User: How can a nanobody grip a surface that mixes acidic side chains and arginines with small nonpolar patches? The site is on a Sphingomonas type II toxin-antitoxin system PemK/MazF family toxin.

Target: MPLPYHPKPGTIVFCDYSTGFRPPEMIKRRLAVTISPKLKRRNDLVTVVPLSTTAPVPTESWHVEMPEDIPEPWGPGPRWAKCDMVATVGYARLNLPHSKHPVTGARRYHQIEIDPAQVDRLRRAVAAAIGLVIEA

Starting nanobody: QVQLQESGGGLVQPGGSLRLSCAASGSLLEIAGMGWYRQTPGNQRELVATIYESGRTNYADSLKGRFTISRENAENTVYLQMNSLKPEDTAIYYCKYSEWVNSVRLQTYWGQGTQVTVSS

In silico complex, binder last:
């Protein structure tokens, strides 16, 4: 079911890249971070960057290490935002991260937001990936 | 480099309170986050609470309402107020400090650990 609202920038979402994307694009379902505000007269689209558990080698200016821990079921450990794999997607590709309650089996949705300063770092890393030069 | 000074642990009765502190000193860079994890024998370290660069906080779901993390603005010191302590809170509590070494990369430091024991 499509996400029924524009997520606040910095929201961790589950993004389905499995349909319509082609290698070497992201082609799996992954956690991602939303980085765009709702734009005037642009319905049902949001820009995301995917999260990866694989450390980039070498690390580039568009690979942002995430200080936030992601709660279960995705487990602890470092993640990287691959800001060079930025994509604008429809809400239909998005869901909130969810898990099952270990005792009851009930589906639980997780509202996870990263630090606003981190959103700015992700946006700057996207700018680096598209070759933007920021003048002093 | 960075040194972490932890204090505030000890033995407490169920229902009691403790306040942990962690101070970062040395050649500090831009702080990304600071907080606590805890560990019991045979288990992985688990998140307790973290405070991030802009002051946003994150808590383990099971600890909300009992534990509060706060930060001293000028001293790179964070506090964990632990109230209504239970025997299951018995663990070694480790301070975690992360800083930005450049625009995209972190360096993480761990404290030596502070024992908290809640006796029945």
């Amino acid at each position: 079911m499509p996400l029924p609202y524009h997520p606040k920038p910095g929201t961790i979402v589950f993004c389905d890249y499995s349909t319509g994307f082609r290698p070497p694009e992201m082609i799996k379902r992954r956690l991602a971070v939303t980085i765009s505000p709702k734009l005037k007269r642009r319905n049902d689209l949001v820009t995301v960057v995917p999260l990866s558990t694989t450390a980039p080698v070498p690390t580039e200016s568009w690979h942002v290490e995430m200080p936030e821990d992601i709660p279960e079921p995705w487990g602890p450990g470092p993640r990287w935002a691959k800001c060079d794999m930025v994509a604008t997607v429809g809400y239909a590709r998005l869901n909130l991260p969810h898990s099952k309650h270990p005792v009851t089996g009930a589906r639980r949705y997780h509202q996870i937001e990263i630090d606003p300063a981190q959103v700015d770092r992700l946006r700057r890393a996207v700018a680096a990936a598209i070759g933007l030069v920021i003048e002093a | 480099q960075v040194q972490l000074q932890e204090s505030g642990g000890g033995l407490v009765q169920p229902g009691g309170s403790l306040r942990l502190s962690c101070a970062a000193s040395g050649s500090l860079l831009e702080i990304a986050g600071m907080g606590w994890y805890r560990q019991t024998p045979g288990n992985q370290r688990e998140l307790v609470a973290t405070i991030y660069e802009s002051g946003r906080t994150n808590y383990a779901d099971s600890l909300k309402g009992r534990f509060t993390i706060s930060r001293e603005n000028a001293e790179n010191t964070v506090y964990l107020q632990m109230n209504s302590l239970k025997p299951e809170d018995t663990a070694i509590y480790y301070c975690k400090y992360s800083e930005w070494v450049n625009s995209v990369r972190l360096q993480t430091y761990w404290g030596q650990g502070t024992q908290v024991t809640v006796s029945s």

Expert: It has to cover the nonpolar patches while giving nearby polar groups partners to replace water. Initially, the binder's Ala32, Tyr52, Trp100 and Leu106 surround the target's Pro67, while CDR2 reaches Asp115 and CDR3 runs along Glu65. Numbering is sequential along each chain, not an antibody scheme. All structures and binding effects here are computed, not measured.

User: What do the binder mutations p.Gly33Ser and p.Ser103Glu do together?

Expert: Predicted binding is weaker. In CDR3, Glu103 keeps a backbone hydrogen bond to the target's Arg121 and adds salt bridges to Arg121 and Arg124. In CDR1, Ser33 only grazes Pro67. Meanwhile, the binder's Tyr52 leaves Pro67 and its Arg56 stops resting against Asp115, losses that may outweigh the new charge pairs.

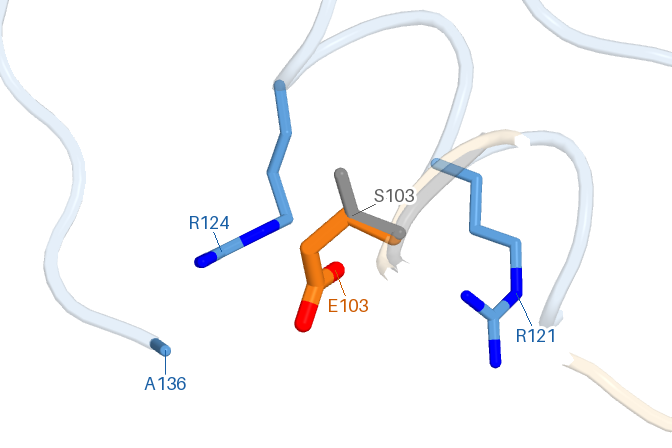
p.Ser103Glu near Arg121 and Arg124, with the old side chain gray, the new one orange and target residues blue. These views use one predicted model apiece and draw its polar contacts as dashes; the discussion ignores those that don't recur across predictions.

User: And p.Val104Asn, in CDR3?

Expert: This is expected to enhance affinity, and it becomes the running best. Valine lies against the target's Ser61, His63 and Val64. Asparagine stays against the latter two and preserves the backbone pairing with Glu65, while hydrogen bonding to the backbones of Glu60 and His63. An amide seems well suited to this exposed main chain.

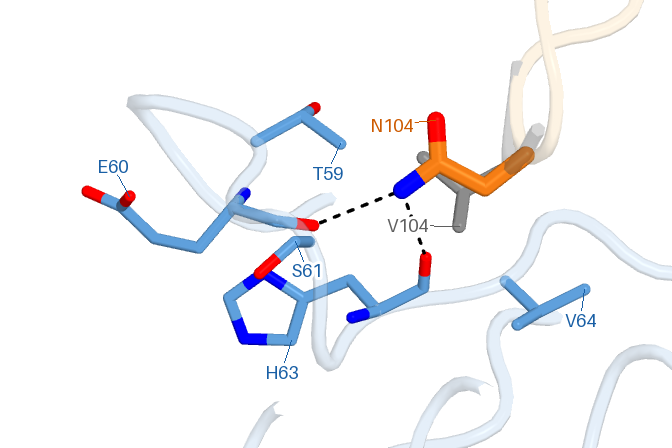
p.Val104Asn beside the target's Glu60, Ser61, His63 and Val64.

User: What about p.Tyr52Asn with p.Ser54Arg, in CDR2?

Expert: The variant is less likely to bind, by the model, than the running best. Asn52 hydrogen bonds to the target's Asp115 but gives up the ring's packing against Pro67 and Glu68. Arg54 loses serine's hydrogen bonds to Asp115 and hardly reaches it, despite the opposite charge.

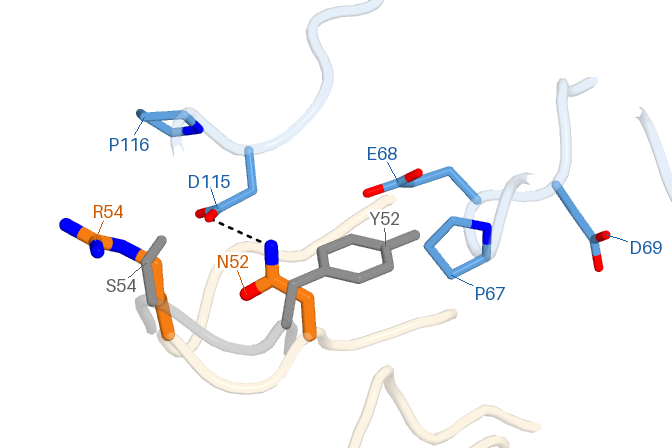
p.Tyr52Asn and p.Ser54Arg with the target's Pro67, Glu68 and Asp115.

User: How does p.Leu106Tyr fare in CDR3?

Expert: Predicted binding weakens. Tyrosine retains leucine's contacts with the target's Glu65 and Pro67, and adds packing and a hydrogen bond at Met66. However, the binder's Tyr52 loses Pro67, and its Asn104 switches from the backbone of Glu60 to that of Ser61. Accommodating the phenol may disturb its neighbours.

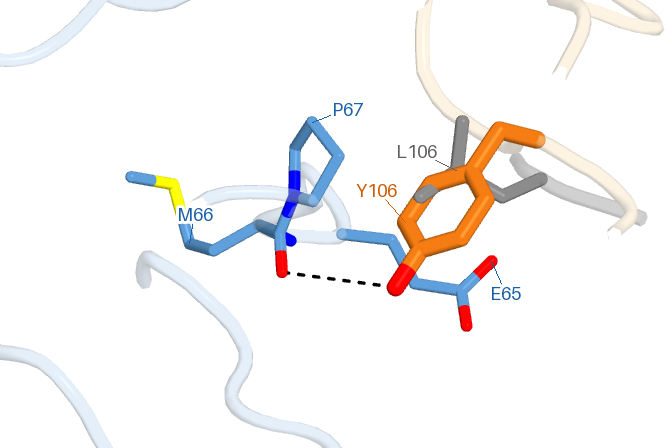
p.Leu106Tyr beside the target's Glu65, Met66 and Pro67.

User: Next door, what does p.Arg105Asn do?

Expert: Expected affinity is about the same, so the running best stands. Arginine rests against the target's Thr59, whereas asparagine merely brushes Thr59 and Glu65. The binder's Asn104 again trades Glu60 for Ser61, and leaves Val64. The Thr59 contact appears to contribute little.

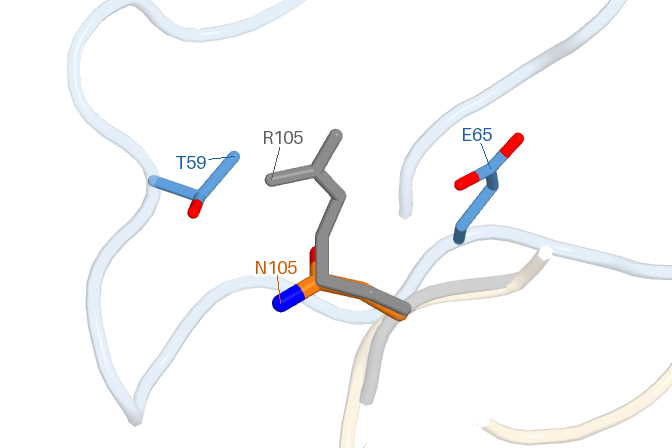
p.Arg105Asn near the target's Thr59 and Glu65.

User: What happens with p.Glu30Asp and p.Asn58Arg?

Expert: Predicted binding is stronger, and both mutations carry forward. In CDR2, Asn58 has no steady contact, but arginine reaches the target's Asp69 backbone with a hydrogen bond and lies against Pro71. In CDR1, the shorter Asp30 loses the salt bridge to Arg121. Arginine's reach is a plausible source of the gain, though neither mutation is tested alone.

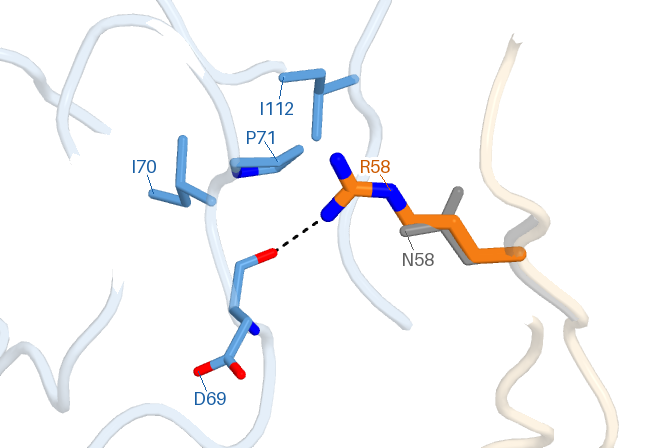
p.Asn58Arg with the target's Asp69 and Pro71.

User: And p.Ala32Phe, in CDR1?

Expert: It is expected to reduce affinity sharply. Alanine's methyl group sits against the target's Pro67; with phenylalanine, the model cannot place the binder reliably. The ring probably overfills an already crowded spot.

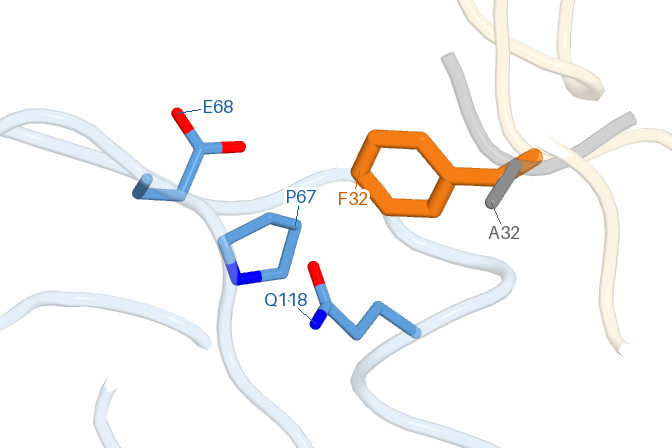
p.Ala32Phe near the target's Pro67, Glu68 and Gln118.

User: How about p.Ser54Asp with p.Asn104Tyr?

Expert: By the model, this variant is far less likely to bind, and no dependable complex emerges. Asp54 would put a negative charge where serine bonds to the target's Asp115. Tyr104 would replace the small amide beside Glu60 and His63 with a bulky ring. Either could be responsible.

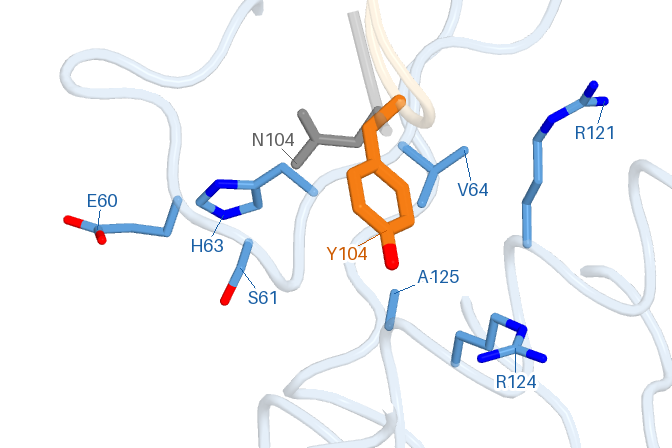
p.Asn104Tyr near the target's Glu60, Ser61, His63 and Val64.

User: What follows from p.Tyr52Pro and p.Ser54Gly?

Expert: Predicted binding is much weaker. Pro52 only skims the target's Glu68 and Asp115, and Gly54 loses serine's hydrogen bonds to Asp115. The binder's Ala32 also leaves Pro67, although its Arg58 gains a bond to the Glu113 backbone. Both substitutions could also alter the shape of CDR2.

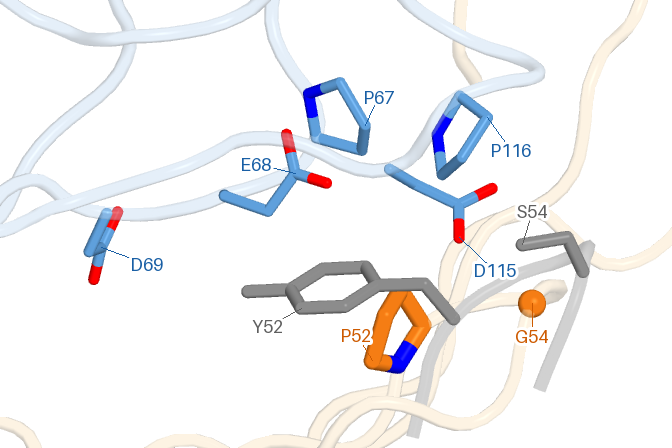
p.Tyr52Pro and p.Ser54Gly with the target's Pro67, Glu68 and Asp115.

User: And p.Ser54Thr with p.Leu106Ile?

Expert: Predicted binding is essentially unchanged, and neither is kept. Threonine preserves the hydrogen bonds to the target's Asp115 and adds packing there and at Ala117. Isoleucine reproduces leucine's contacts with Glu65 and Pro67. Each retains the original chemistry, which likely explains the tolerance.

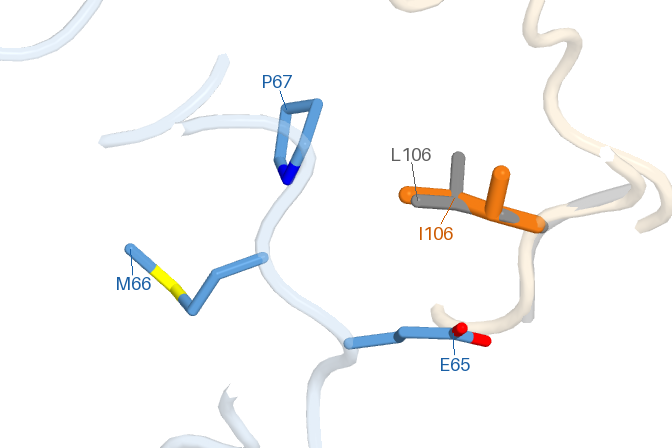
p.Leu106Ile beside the target's Glu65, Met66 and Pro67.

User: What does p.Leu106His do?

Expert: A large drop in affinity is expected. Histidine still lies against the target's Glu65 and Pro67, and bonds to the Met66 backbone, but position 106 loses its backbone hydrogen bond to Glu65. The binder's Asn104 shifts toward Ser61, leaving Glu60 and its packing against His63 and Val64. New bonds from the binder's Tyr52 and Arg58 to Glu68 apparently cannot make up for a loosened CDR3.

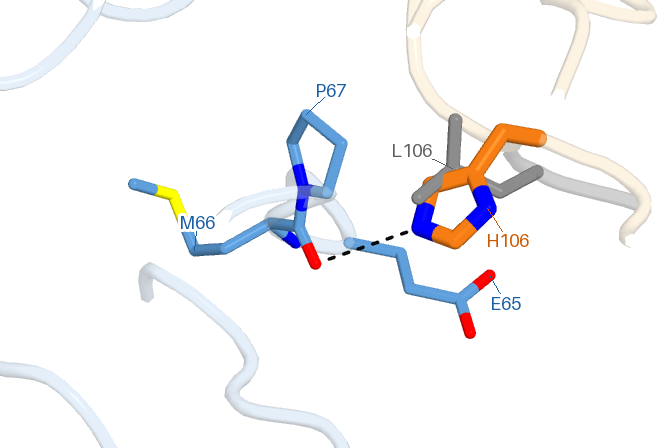
p.Leu106His with the target's Glu65, Met66 and Pro67.

User: What about p.Ala32Ser plus p.Tyr52His?

Expert: The model rates this variant much less likely to bind, and its placement is uncertain. Both original residues touch the target's Pro67. More polar replacements may suit that nonpolar ring poorly, but their effects cannot be separated.

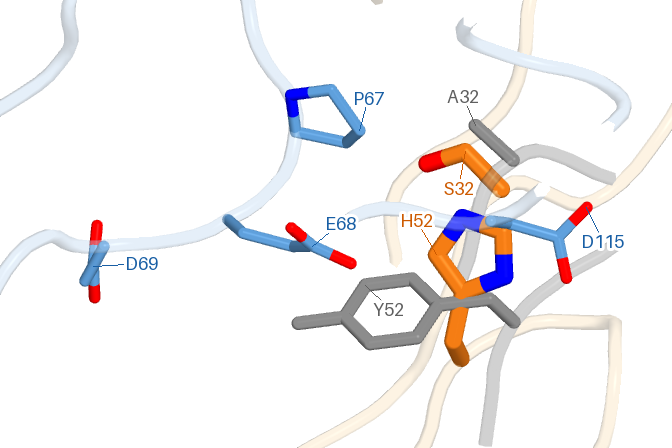
p.Tyr52His and p.Ala32Ser near the target's Pro67, Glu68 and Asp115.

User: And p.Arg58Asn with p.Leu106Trp?

Expert: Predicted binding is far weaker, with no trustworthy arrangement to inspect. Restoring Asn58 removes the arginine that reaches the target's Asp69 and Pro71, while tryptophan may be too large for leucine's place by Glu65 and Pro67.

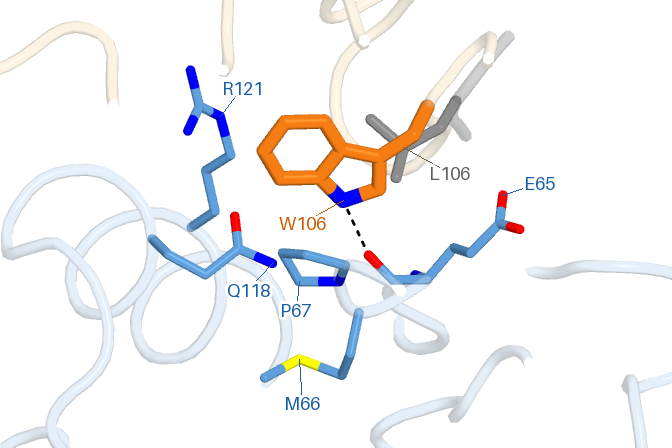
p.Leu106Trp near the target's Glu65, Met66 and Pro67.

User: How do p.Arg56Ser and p.Ser103Ala fare?

Expert: Together they are expected to enhance affinity, making a new running best. In CDR2, Arg56 forms a salt bridge with the target's Glu113 and lies along Asp115 and Pro116, but sits near the positive Lys8. Serine gives up those contacts, removes that possible repulsion and hydrogen bonds to Asp115. Ala103 keeps the backbone bond to Arg121. The binder's Ser54 also gains a bond to the Ala117 backbone, while its Asn104 trades Glu60 for Ser61 and loses packing. Neither mutation can take sole credit.

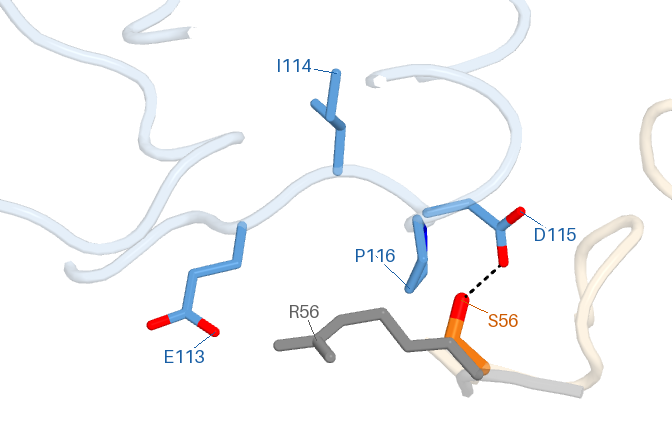
p.Arg56Ser beside the target's Glu113, Asp115 and Pro116.

User: What does p.Leu106Phe do?

Expert: It leaves expected affinity roughly level, so leucine stays. Phenylalanine keeps the backbone bond to the target's Glu65 and the packing against Glu65 and Pro67, and also touches Met66. A ring therefore seems to fit, suggesting that the trouble with tyrosine and histidine lies in their polar groups.

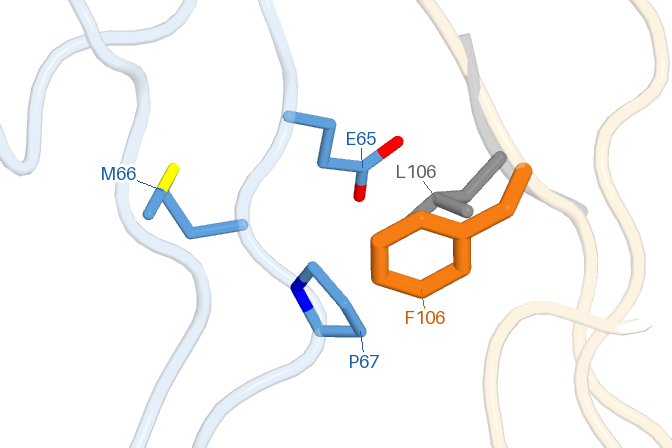
p.Leu106Phe with the target's Glu65, Met66 and Pro67.

User: And p.Tyr52Thr with p.Ala103Val?

Expert: Predicted binding falls steeply. Thr52 bonds to the target's Asp115 but abandons Pro67 and Glu68, while Val103 keeps the backbone bond to Arg121. The binder's Asn104 regains packing, but its Ser54 loses Ala117, Ser56 loses Asp115 and Trp100 loses Val64. Every variant replacing Tyr52 fares worse, which suggests the ring matters, although each carries another mutation.

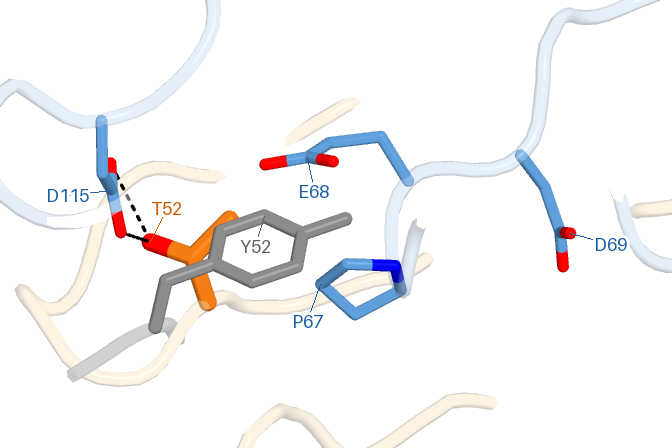
p.Tyr52Thr near the target's Pro67, Glu68 and Asp115.

User: What happens with p.Ser54Trp?

Expert: The variant is much less likely to bind, by the model. Tryptophan spreads over the target's Asp115, Pro116 and Ala117, but loses serine's hydrogen bonds to Asp115 and the Ala117 backbone. Covering a carboxylate without bonding to it is probably costly.

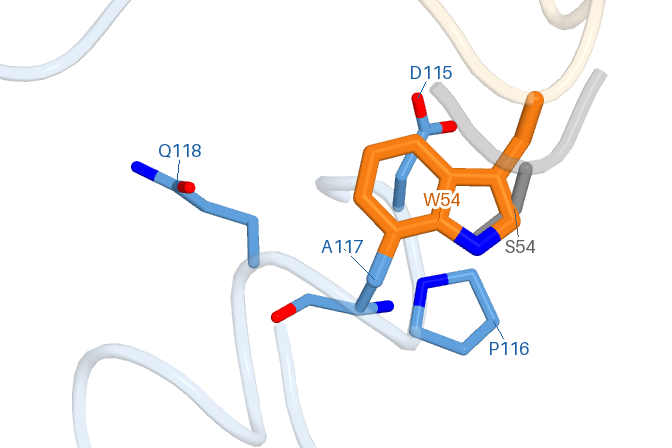
p.Ser54Trp with the target's Asp115, Pro116 and Ala117.

User: Which design is best overall?

Expert: The one carrying p.Glu30Asp, p.Arg56Ser, p.Asn58Arg, p.Ser103Ala and p.Val104Asn. Its predicted binding is far stronger than the starting nanobody's, and its interface is confidently modelled.

Final nanobody: QVQLQESGGGLVQPGGSLRLSCAASGSLLDIAGMGWYRQTPGNQRELVATIYESGSTRYADSLKGRFTISRENAENTVYLQMNSLKPEDTAIYYCKYSEWVNANRLQTYWGQGTQVTVSS

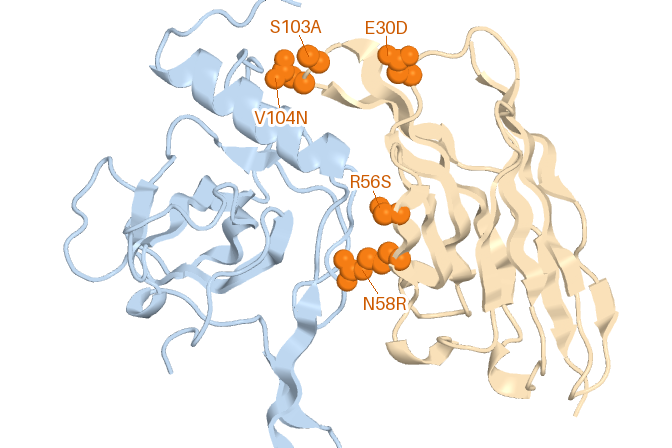
The whole final complex, with the target pale blue, the binder pale orange and side chains that differ from the start as orange spheres.

User: What does this target want from a binder?

Expert: The predictions favor nonpolar cover around the target's Pro67: a small Ala32, the rings of Tyr52 and Trp100 (the latter never varied), and leucine or a comparable nonpolar residue at 106. They favor small hydroxyl side chains at binder positions 54 and 56 for the target's Asp115, and an amide at 104 for the backbone around His63, with CDR3 keeping its backbone bonds to Glu65 and Arg121. The binder's Tyr37, Arg58 and Lys96 engage Asp69, and its Glu53 pairs with Arg121.

They disfavor bulk at binder positions 32 and 54, polar rings at 106, and variants that give up Tyr52. Extra salt bridges or packing bring no predicted gain in these variants when they come at the expense of the Pro67 cover or the hydrogen bonds to Asp115 and Glu65.